# Nanobody mutants against a DUF4440 domain-containing protein

The target is a DUF4440 domain-containing protein from Sphingomonadaceae.

Target sequence: MKFPISGAAMALALAAAWLPACAAAQQPPQIGAVSAMPDELATFQAATSKLYAMKEKAFAQGDVDPIINRFYAANAISVGPEGKPYEGRAAYAENYSKIVQTYNVKVEPIHAYVNGNAGWEWANFRVAPKDAASTEKPFSFVILFLWAKVNGEWVCAGDSYVVGEFKND

Starting nanobody, numbered sequentially along the chain: QVQLQESGGGLVQPGGSLRLSCAASGFTSNMGFNRWYRQAPGEEREFVAFIIDFWGVTNYADSVKGRFTISRDNGKNTLYLQMNSLKPEDTAVYFCVAIGKYNTKSWGQGTQVTVSS

Folding the sequences together gives this model.
């Protein structure tokens, strides 16, 4: 049974020689500190905000077509909290055609990142019954949207659904 | 025309359990079939539970949380409601519903659940 780690102890002794400067220099990098320009992020968020509004309107109108033909790429994949995948236009048409009849939705973006033709956005997804007389309560879950820019246009390459919500603190 | 048939109701003592089933036929792919309602004597129909497999979401009325479980067999177009720890206030006719375009609802005939000593 070996408890002292002689090689690691030698490395720690060398670290002690530079502790004040090395401790200050060992901050982890921030996402987006190097790769995202301010106007690139703002342009990305403006584009995704229009797509979120289109999806919200599609739900309000009970219209699946903008969702399956414009929001998602033809070969997009969505994955729920139990890991079951739904892939492609036919799966989206089947599932969205049912839920657009019942609910209004709101996308609340929280965190975004973009680099070139790829980006992601964490959001709260708010869901409420259309029927004002319904005794169903509104509910929420989290979506991680995966965005790709194809031929100059942003499309959702897929997303993941997470139980819970981002809380404002 | 969509057809909904509820089953599995009955008379049970307080604290007992029942499992309800709802079979759906004749509905189109754009109709929602994922929720239970109930109606107690002299009351309006009220929401009990829903399941949305695509989003991985279940939800329940506050009065049944922790006691009832909704589930679905996608291969058989059958919706289930497992009801545990039943109370006299759960006495009602239980309905499944199909929701079509413009939020139109099609109801089954219902199944009676009676919780009594």
């Amino acid at each position: 049974m070996k408890f002292p780690i002689s090689g690691a102890a030698m490395a720690l002794a060398l670290a002690a020689a530079w502790l004040p400067a090395c401790a200050a220099a060992q901050q982890p990098p921030q996402i987006g500190a190097v790769s995202a320009m301010p106007d690139e992020l703002a342009t990305f968020q403006a584009a995704t905000s229009k797509l979120y509004a289109m999806k919200e309107k599609a739900f309000a109108q009970g219209d699946v077509d903008p969702i399956i033909n414009r929001f998602y790429a033809a070969n997009a994949i969505s994955v729920g909290p139990e890991g079951k995948p739904y892939e492609g236009r036919a799966a989206y048409a089947e599932n969205y055609s049912k839920i657009v009849q019942t609910y209004n939705v709101k996308v609340e973006p929280i965190h975004a990142y973009v680099n070139g033709n790829a980006g992601w956005e964490w959001a709260n997804f708010r869901v409420a019954p259309k029927d004002a007389a319904s005794t169903e309560k509104p509910f929420s879950f989290v979506i991680l949207f995966l965005w790709a820019k194809v031929n100059g246009e942003w499309v959702c390459a897929g997303d993941s659904y997470v139980v819970g919500e981002f809380k404002n603190d | 025309q969509v057809q909904l048939q509820e089953s599995g109701g009955g008379l049970v003592q307080p604290g007992g359990s029942l499992r309800l089933s709802c079979a759906a036929s004749g509905f189109t792919s754009n109709m929602g079939f994922n929720r239970w309602y109930r109606q107690a004597p002299g009351e309006e129909r009220e929401f009990v539970a829903f399941i949305i497999d695509f989003w991985g979401v279940t939800n329940y009325a506050d009065s049944v949380k922790g006691r009832f479980t909704i589930s679905r067999d996608n291969g058989k177009n059958t919706l289930y409601l497992q009801m545990n720890s039943l109370k006299p206030e759960d006495t009602a006719v239980y309905f499944c519903v199909a929701i079509g375009k413009y939020n139109t609802k099609s109801w089954g005939q219902g199944t009676q659940v009676t919780v009594s000593s």

All structures here are predictions, and the effect of each change is inferred from them rather than measured.

## D53E/N103G

With D53E in CDR2 and N103G in CDR3, predicted affinity rises. Both D53 and E53 only graze the target's Y86. N103 lightly touches the target's Q101, T102 and D131, while glycine keeps just the Q101 contact. These marginal contacts do not explain the gain, and neither change can be credited alone. The double mutant becomes the running best.

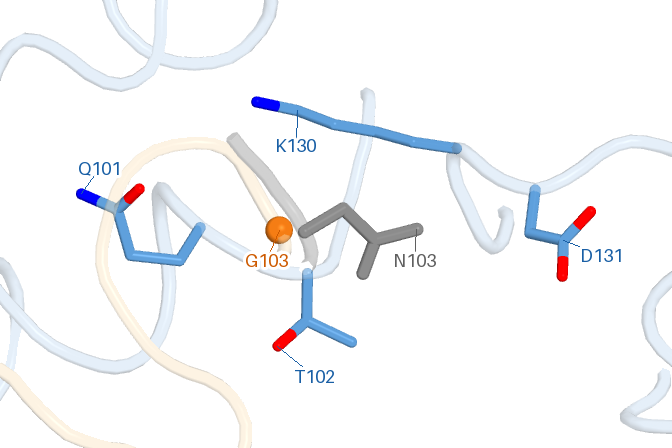
N103G near target Q101, T102, K130 and D131, with the old side chain in gray, the new in orange and target residues in blue. These views use one predicted model apiece and draw its polar contacts as dashes; the text follows the consensus of the predictions, so the two can differ.

## I52S/G100R

Combining I52S in CDR2 with G100R in CDR3 ranks far worse. In the running best, I52 packs against the target's I99 and Y103, and G100 brushes its Q101. The mutant cannot be placed reliably on the target. Serine may give up useful hydrophobic contact, or arginine may be too large for a glycine site. Both changes are dropped.

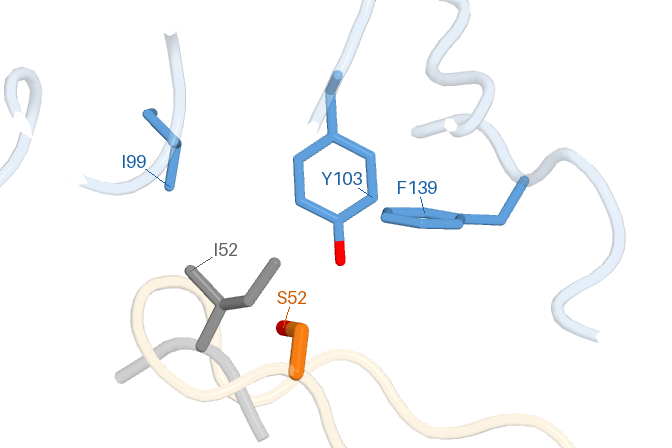
I52S with target I99, Y103 and F139.

## K101L

K101L, in CDR3, is predicted to weaken binding greatly. Lysine and leucine alike make only slight contact with the target's Q101. The change removes a positive charge, but the contacts do not account for so large a loss. K101 stays.

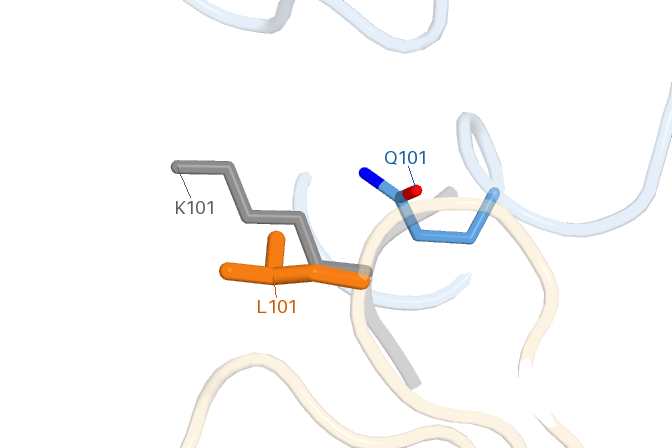
K101L beside target Q101.

## I52Y

The I52Y mutant is expected to be a much weaker binder. No dependable pose emerges, so the tyrosine's contacts are unknown. The space that isoleucine fills against target I99 and Y103 may be too tight for a large ring with a polar hydroxyl. I52 is retained.

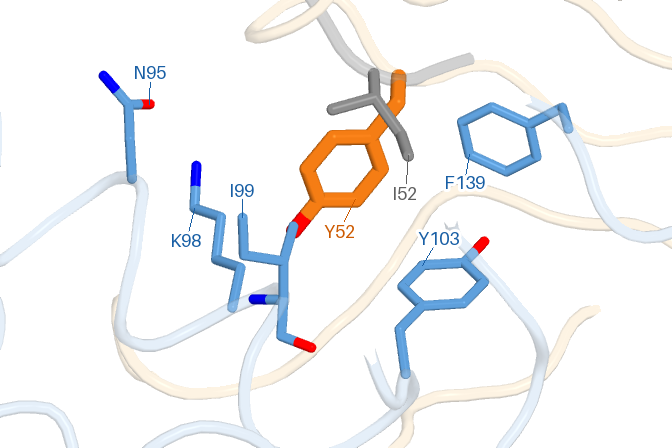
I52Y with target N95, K98, I99, Y103 and F139.

## V57N

Predicted affinity falls sharply with V57N in CDR2. Valine rests against the target's F139 and F141, whereas the mutant's position on the target is uncertain. Asparagine is close in size but polar, and these phenylalanine rings would probably offer little in return for the water its amide gives up. V57 stays.

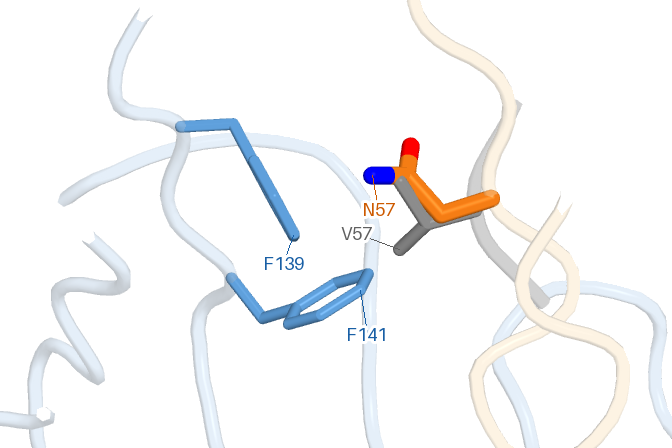
V57N against target F139 and F141.

## N34A

N34A, in CDR1, is computed to be favorable. Neither residue holds a steady contact with the target, but the neighboring binder residue F33 now packs against target K98, I99 and T102. Three polar links disappear: the hydrogen bond from binder Y37 to target E136, the backbone hydrogen bond from binder Y102 to target Q101, and the salt bridge from binder K105 to target D131.

Alanine may act indirectly, letting CDR1 settle so that the packing of F33 outweighs those losses. N34A joins the running best.

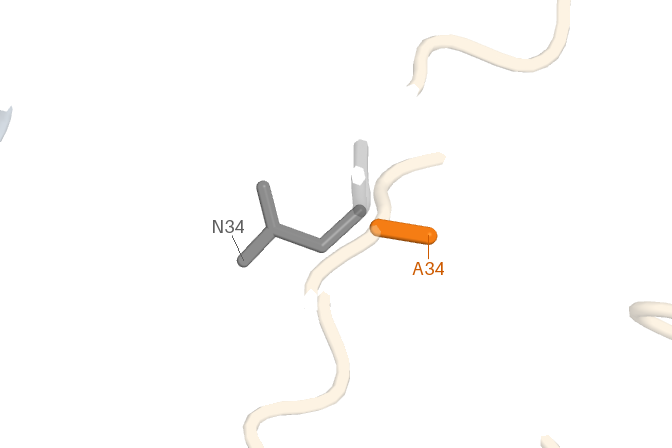
N34A, with no target residue close enough to be drawn.

## I52V

I52V leaves predicted affinity about the same. In the current model isoleucine packs on target Y103, and valine reaches both Y103 and I99. Binder Y37 regains its hydrogen bond to target E136, and binder W55 adds contact with Y103. Set beside tyrosine, this suggests that the site suits a compact, branched hydrophobic residue. With no clear gain, the running best keeps I52.

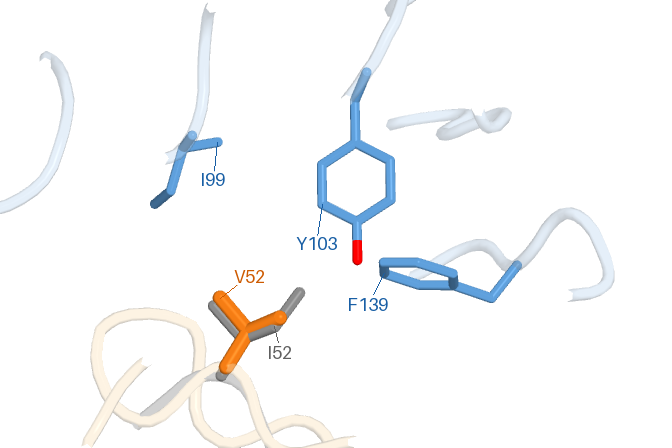
I52V with target I99, Y103 and F139.

## F54Q

F54Q, in CDR2, ranks far below the running best. Phenylalanine lies against the target's Y86, Y92, N95, Y96 and I99, while glutamine holds only N95. New packing of binder I52 on target I99 and F139 does not make up for it. A flexible amide is probably a poor substitute for a flat ring among these tyrosines, and the change is discarded.

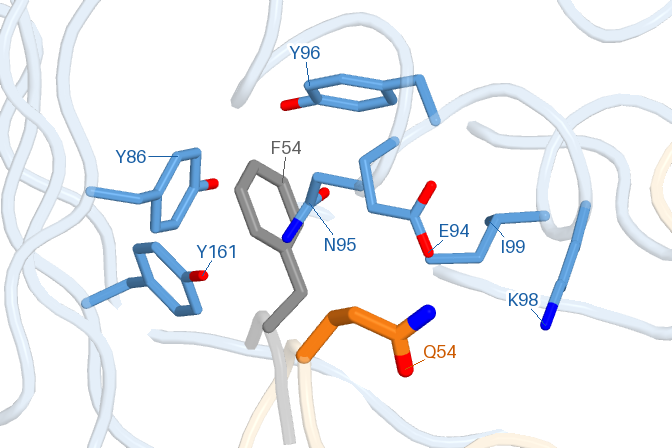
F54Q among target Y86, N95, Y96, I99 and Y161.

## F54S

F54S is computed to be strongly unfavorable. Serine touches target N95 and hydrogen-bonds to it, but loses the ring's other partners. The mutant also relieves a close approach of like charges, binder R72 and target K84. As with glutamine, the lost aromatic packing seems to matter more than anything gained. F54 remains.

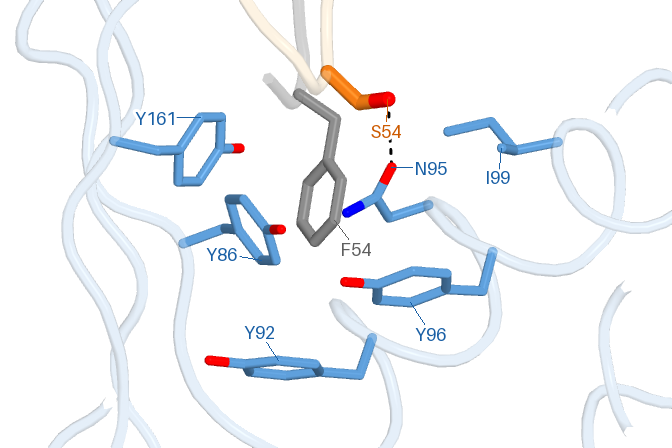
F54S among target Y86, Y92, N95, Y96 and I99.

## F33V

With F33V in CDR1, predicted affinity falls. The phenylalanine spans target K98, I99, T102 and Y103, but valine reaches only I99. Binder F50 gains packing on target E136 as binder R35 loses it, and binder F47 loses its backbone hydrogen bond to target T135. Valine is hydrophobic but apparently too short to cover this patch, so F33 is kept.

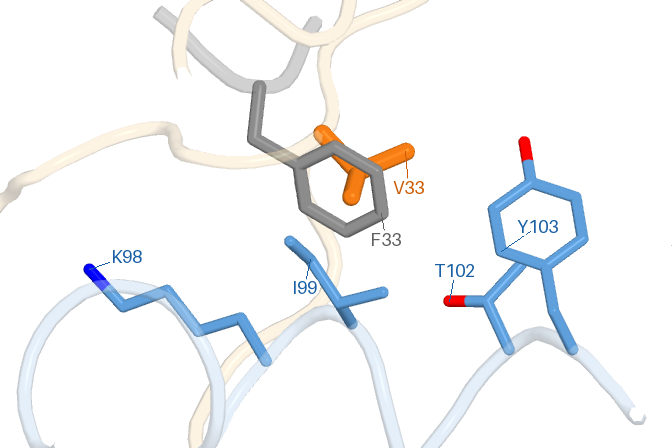
F33V with target K98, I99, T102 and Y103.

## R35T/F54Y

Together, R35T in CDR1 and F54Y in CDR2 are predicted to weaken binding severely. R35 normally hydrogen-bonds to target Y103, packs on E136 and forms a salt bridge with it, while F54 occupies the tyrosine-rich site. The mutant yields no trustworthy pose. Threonine cannot form the salt bridge, and tyrosine's hydroxyl might crowd its neighbors, but the two effects cannot be separated. Neither change is carried forward.

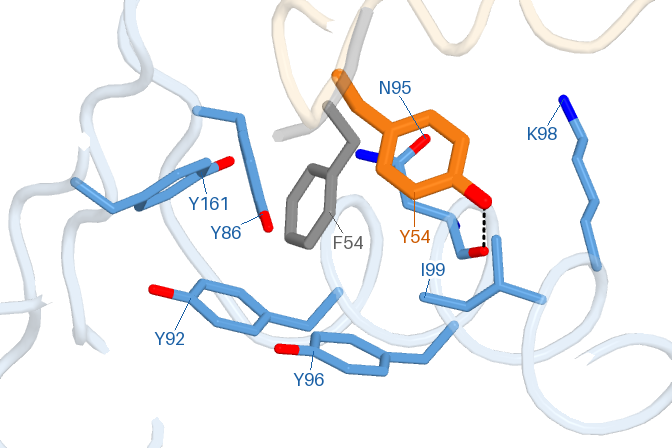
F54Y among target Y86, Y92, N95, Y96 and I99.

## Y102N

The CDR3 mutant Y102N ranks about level with the running best. Either residue only skims target Q101, and binder R35 loses its packing on target E136. The ring at position 102 appears to contribute little, but asparagine brings no advantage and is not adopted.

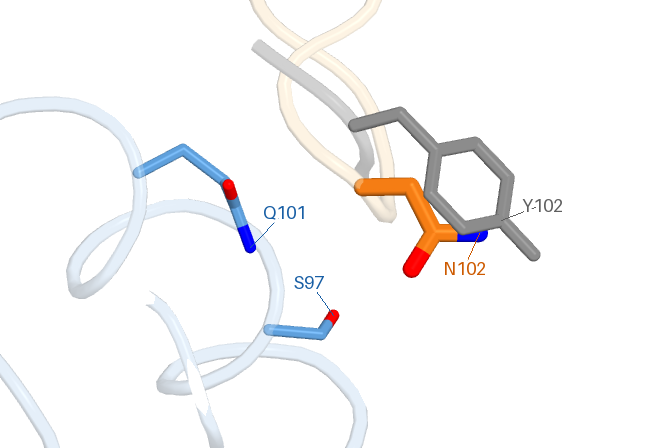
Y102N near target S97 and Q101.

## K101R

K101R is computed to be roughly neutral. Lysine now packs on target S97, and arginine keeps that contact while adding a salt bridge to target E94. The extra bridge brings no evident benefit, perhaps because water competes for both charges. Given the leucine result, a long, positive side chain may be what matters here. K101 stays.

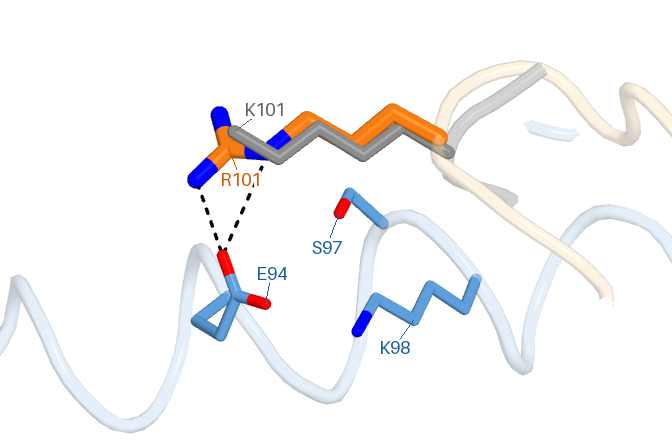
K101R with target E94, S97 and K98.

## F50T

F50T, in CDR2, is predicted to strengthen binding. Phenylalanine packs on target F139, whereas threonine only grazes target Y103 and E136. Binder N59 takes over the F139 contact and forms hydrogen bonds to target E136 and the backbone of K137. Meanwhile, binder R35 loses its hydrogen bond to Y103 and its packing on E136, and binder F54 loses contact with target I99.

Removing the bulky ring plausibly lets N59 approach this target loop. F50T is added to the running best.

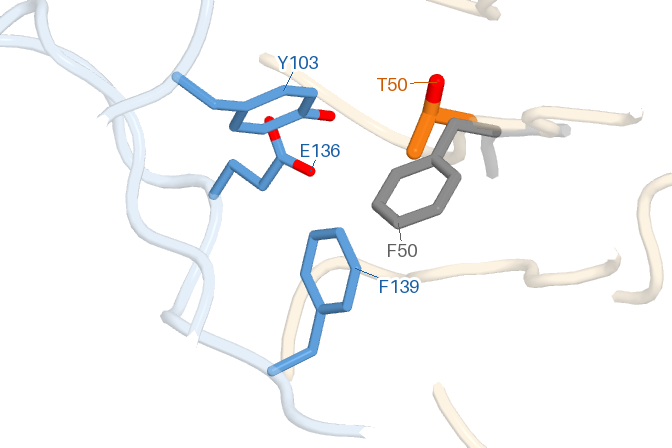
F50T with target Y103, E136 and F139.

## F33T/E53Y

The pair F33T in CDR1 and E53Y in CDR2 is expected to give a far weaker binder. Threonine keeps only faint contact with target K98, T102 and Y103, where F33 packs against these and I99. E53 by now forms a salt bridge with target K84, and tyrosine finds no stable partner.

Binder Y102 also loses a backbone-to-backbone hydrogen bond with target S97. The gains, from binder R35, I52 and F54 to target Y103, F139 and I99 respectively, do not compensate. The F33V result suggests that shrinking position 33 contributes, though the blame cannot be apportioned. Both changes are dropped.

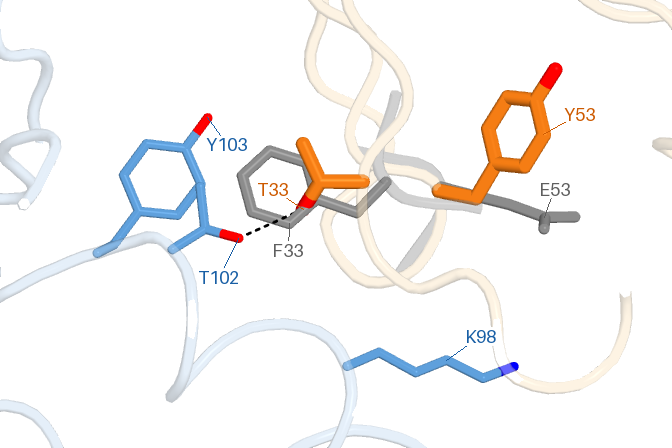
F33T/E53Y with target K98, T102 and Y103, the old binder laid onto the new pose.

## The final design

The best design overall carries N34A/F50T/D53E/N103G. It ranks far better than the start, and its interface is predicted with confidence.

Final sequence: QVQLQESGGGLVQPGGSLRLSCAASGFTSNMGFARWYRQAPGEEREFVATIIEFWGVTNYADSVKGRFTISRDNGKNTLYLQMNSLKPEDTAVYFCVAIGKYGTKSWGQGTQVTVSS

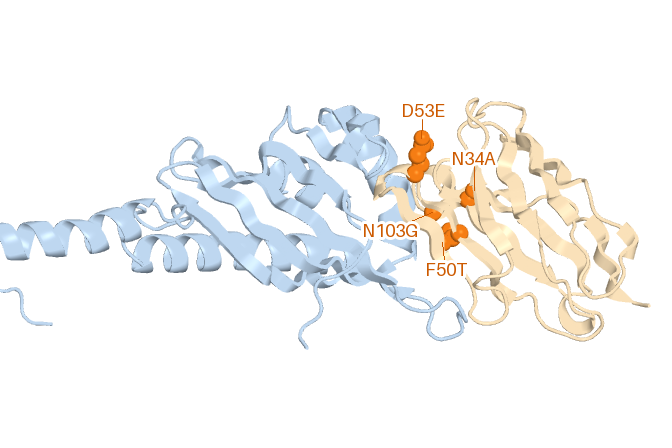
The final complex, with the target in pale blue, the binder in pale orange and side chains that differ from the start as orange spheres.

## What this target wants

The predictions favor a hydrophobic center built on CDR2. Binder F54 sets its ring against target Y86, Y92, N95 and Y96. Binder W55, never varied, contacts target F59, I99, F125, V127, F139, F141 and Y161. Beside them, the models prefer isoleucine or valine at 52, nonpolar valine at 57, and the broad ring of F33 across target K98, I99, T102 and Y103.

Around this center, binder R35, E53, D62 and K101 form salt bridges with target E136, K84, K137 and E94 respectively, though none is tested in isolation in the final pose. Lysine or arginine serves at 101. Alanine at 34 and threonine at 50 seem to help by letting binder F33 and N59 engage.

The predictions argue against glutamine or serine at 54, asparagine at 57, tyrosine at 52, a small side chain at 33 and leucine at 101.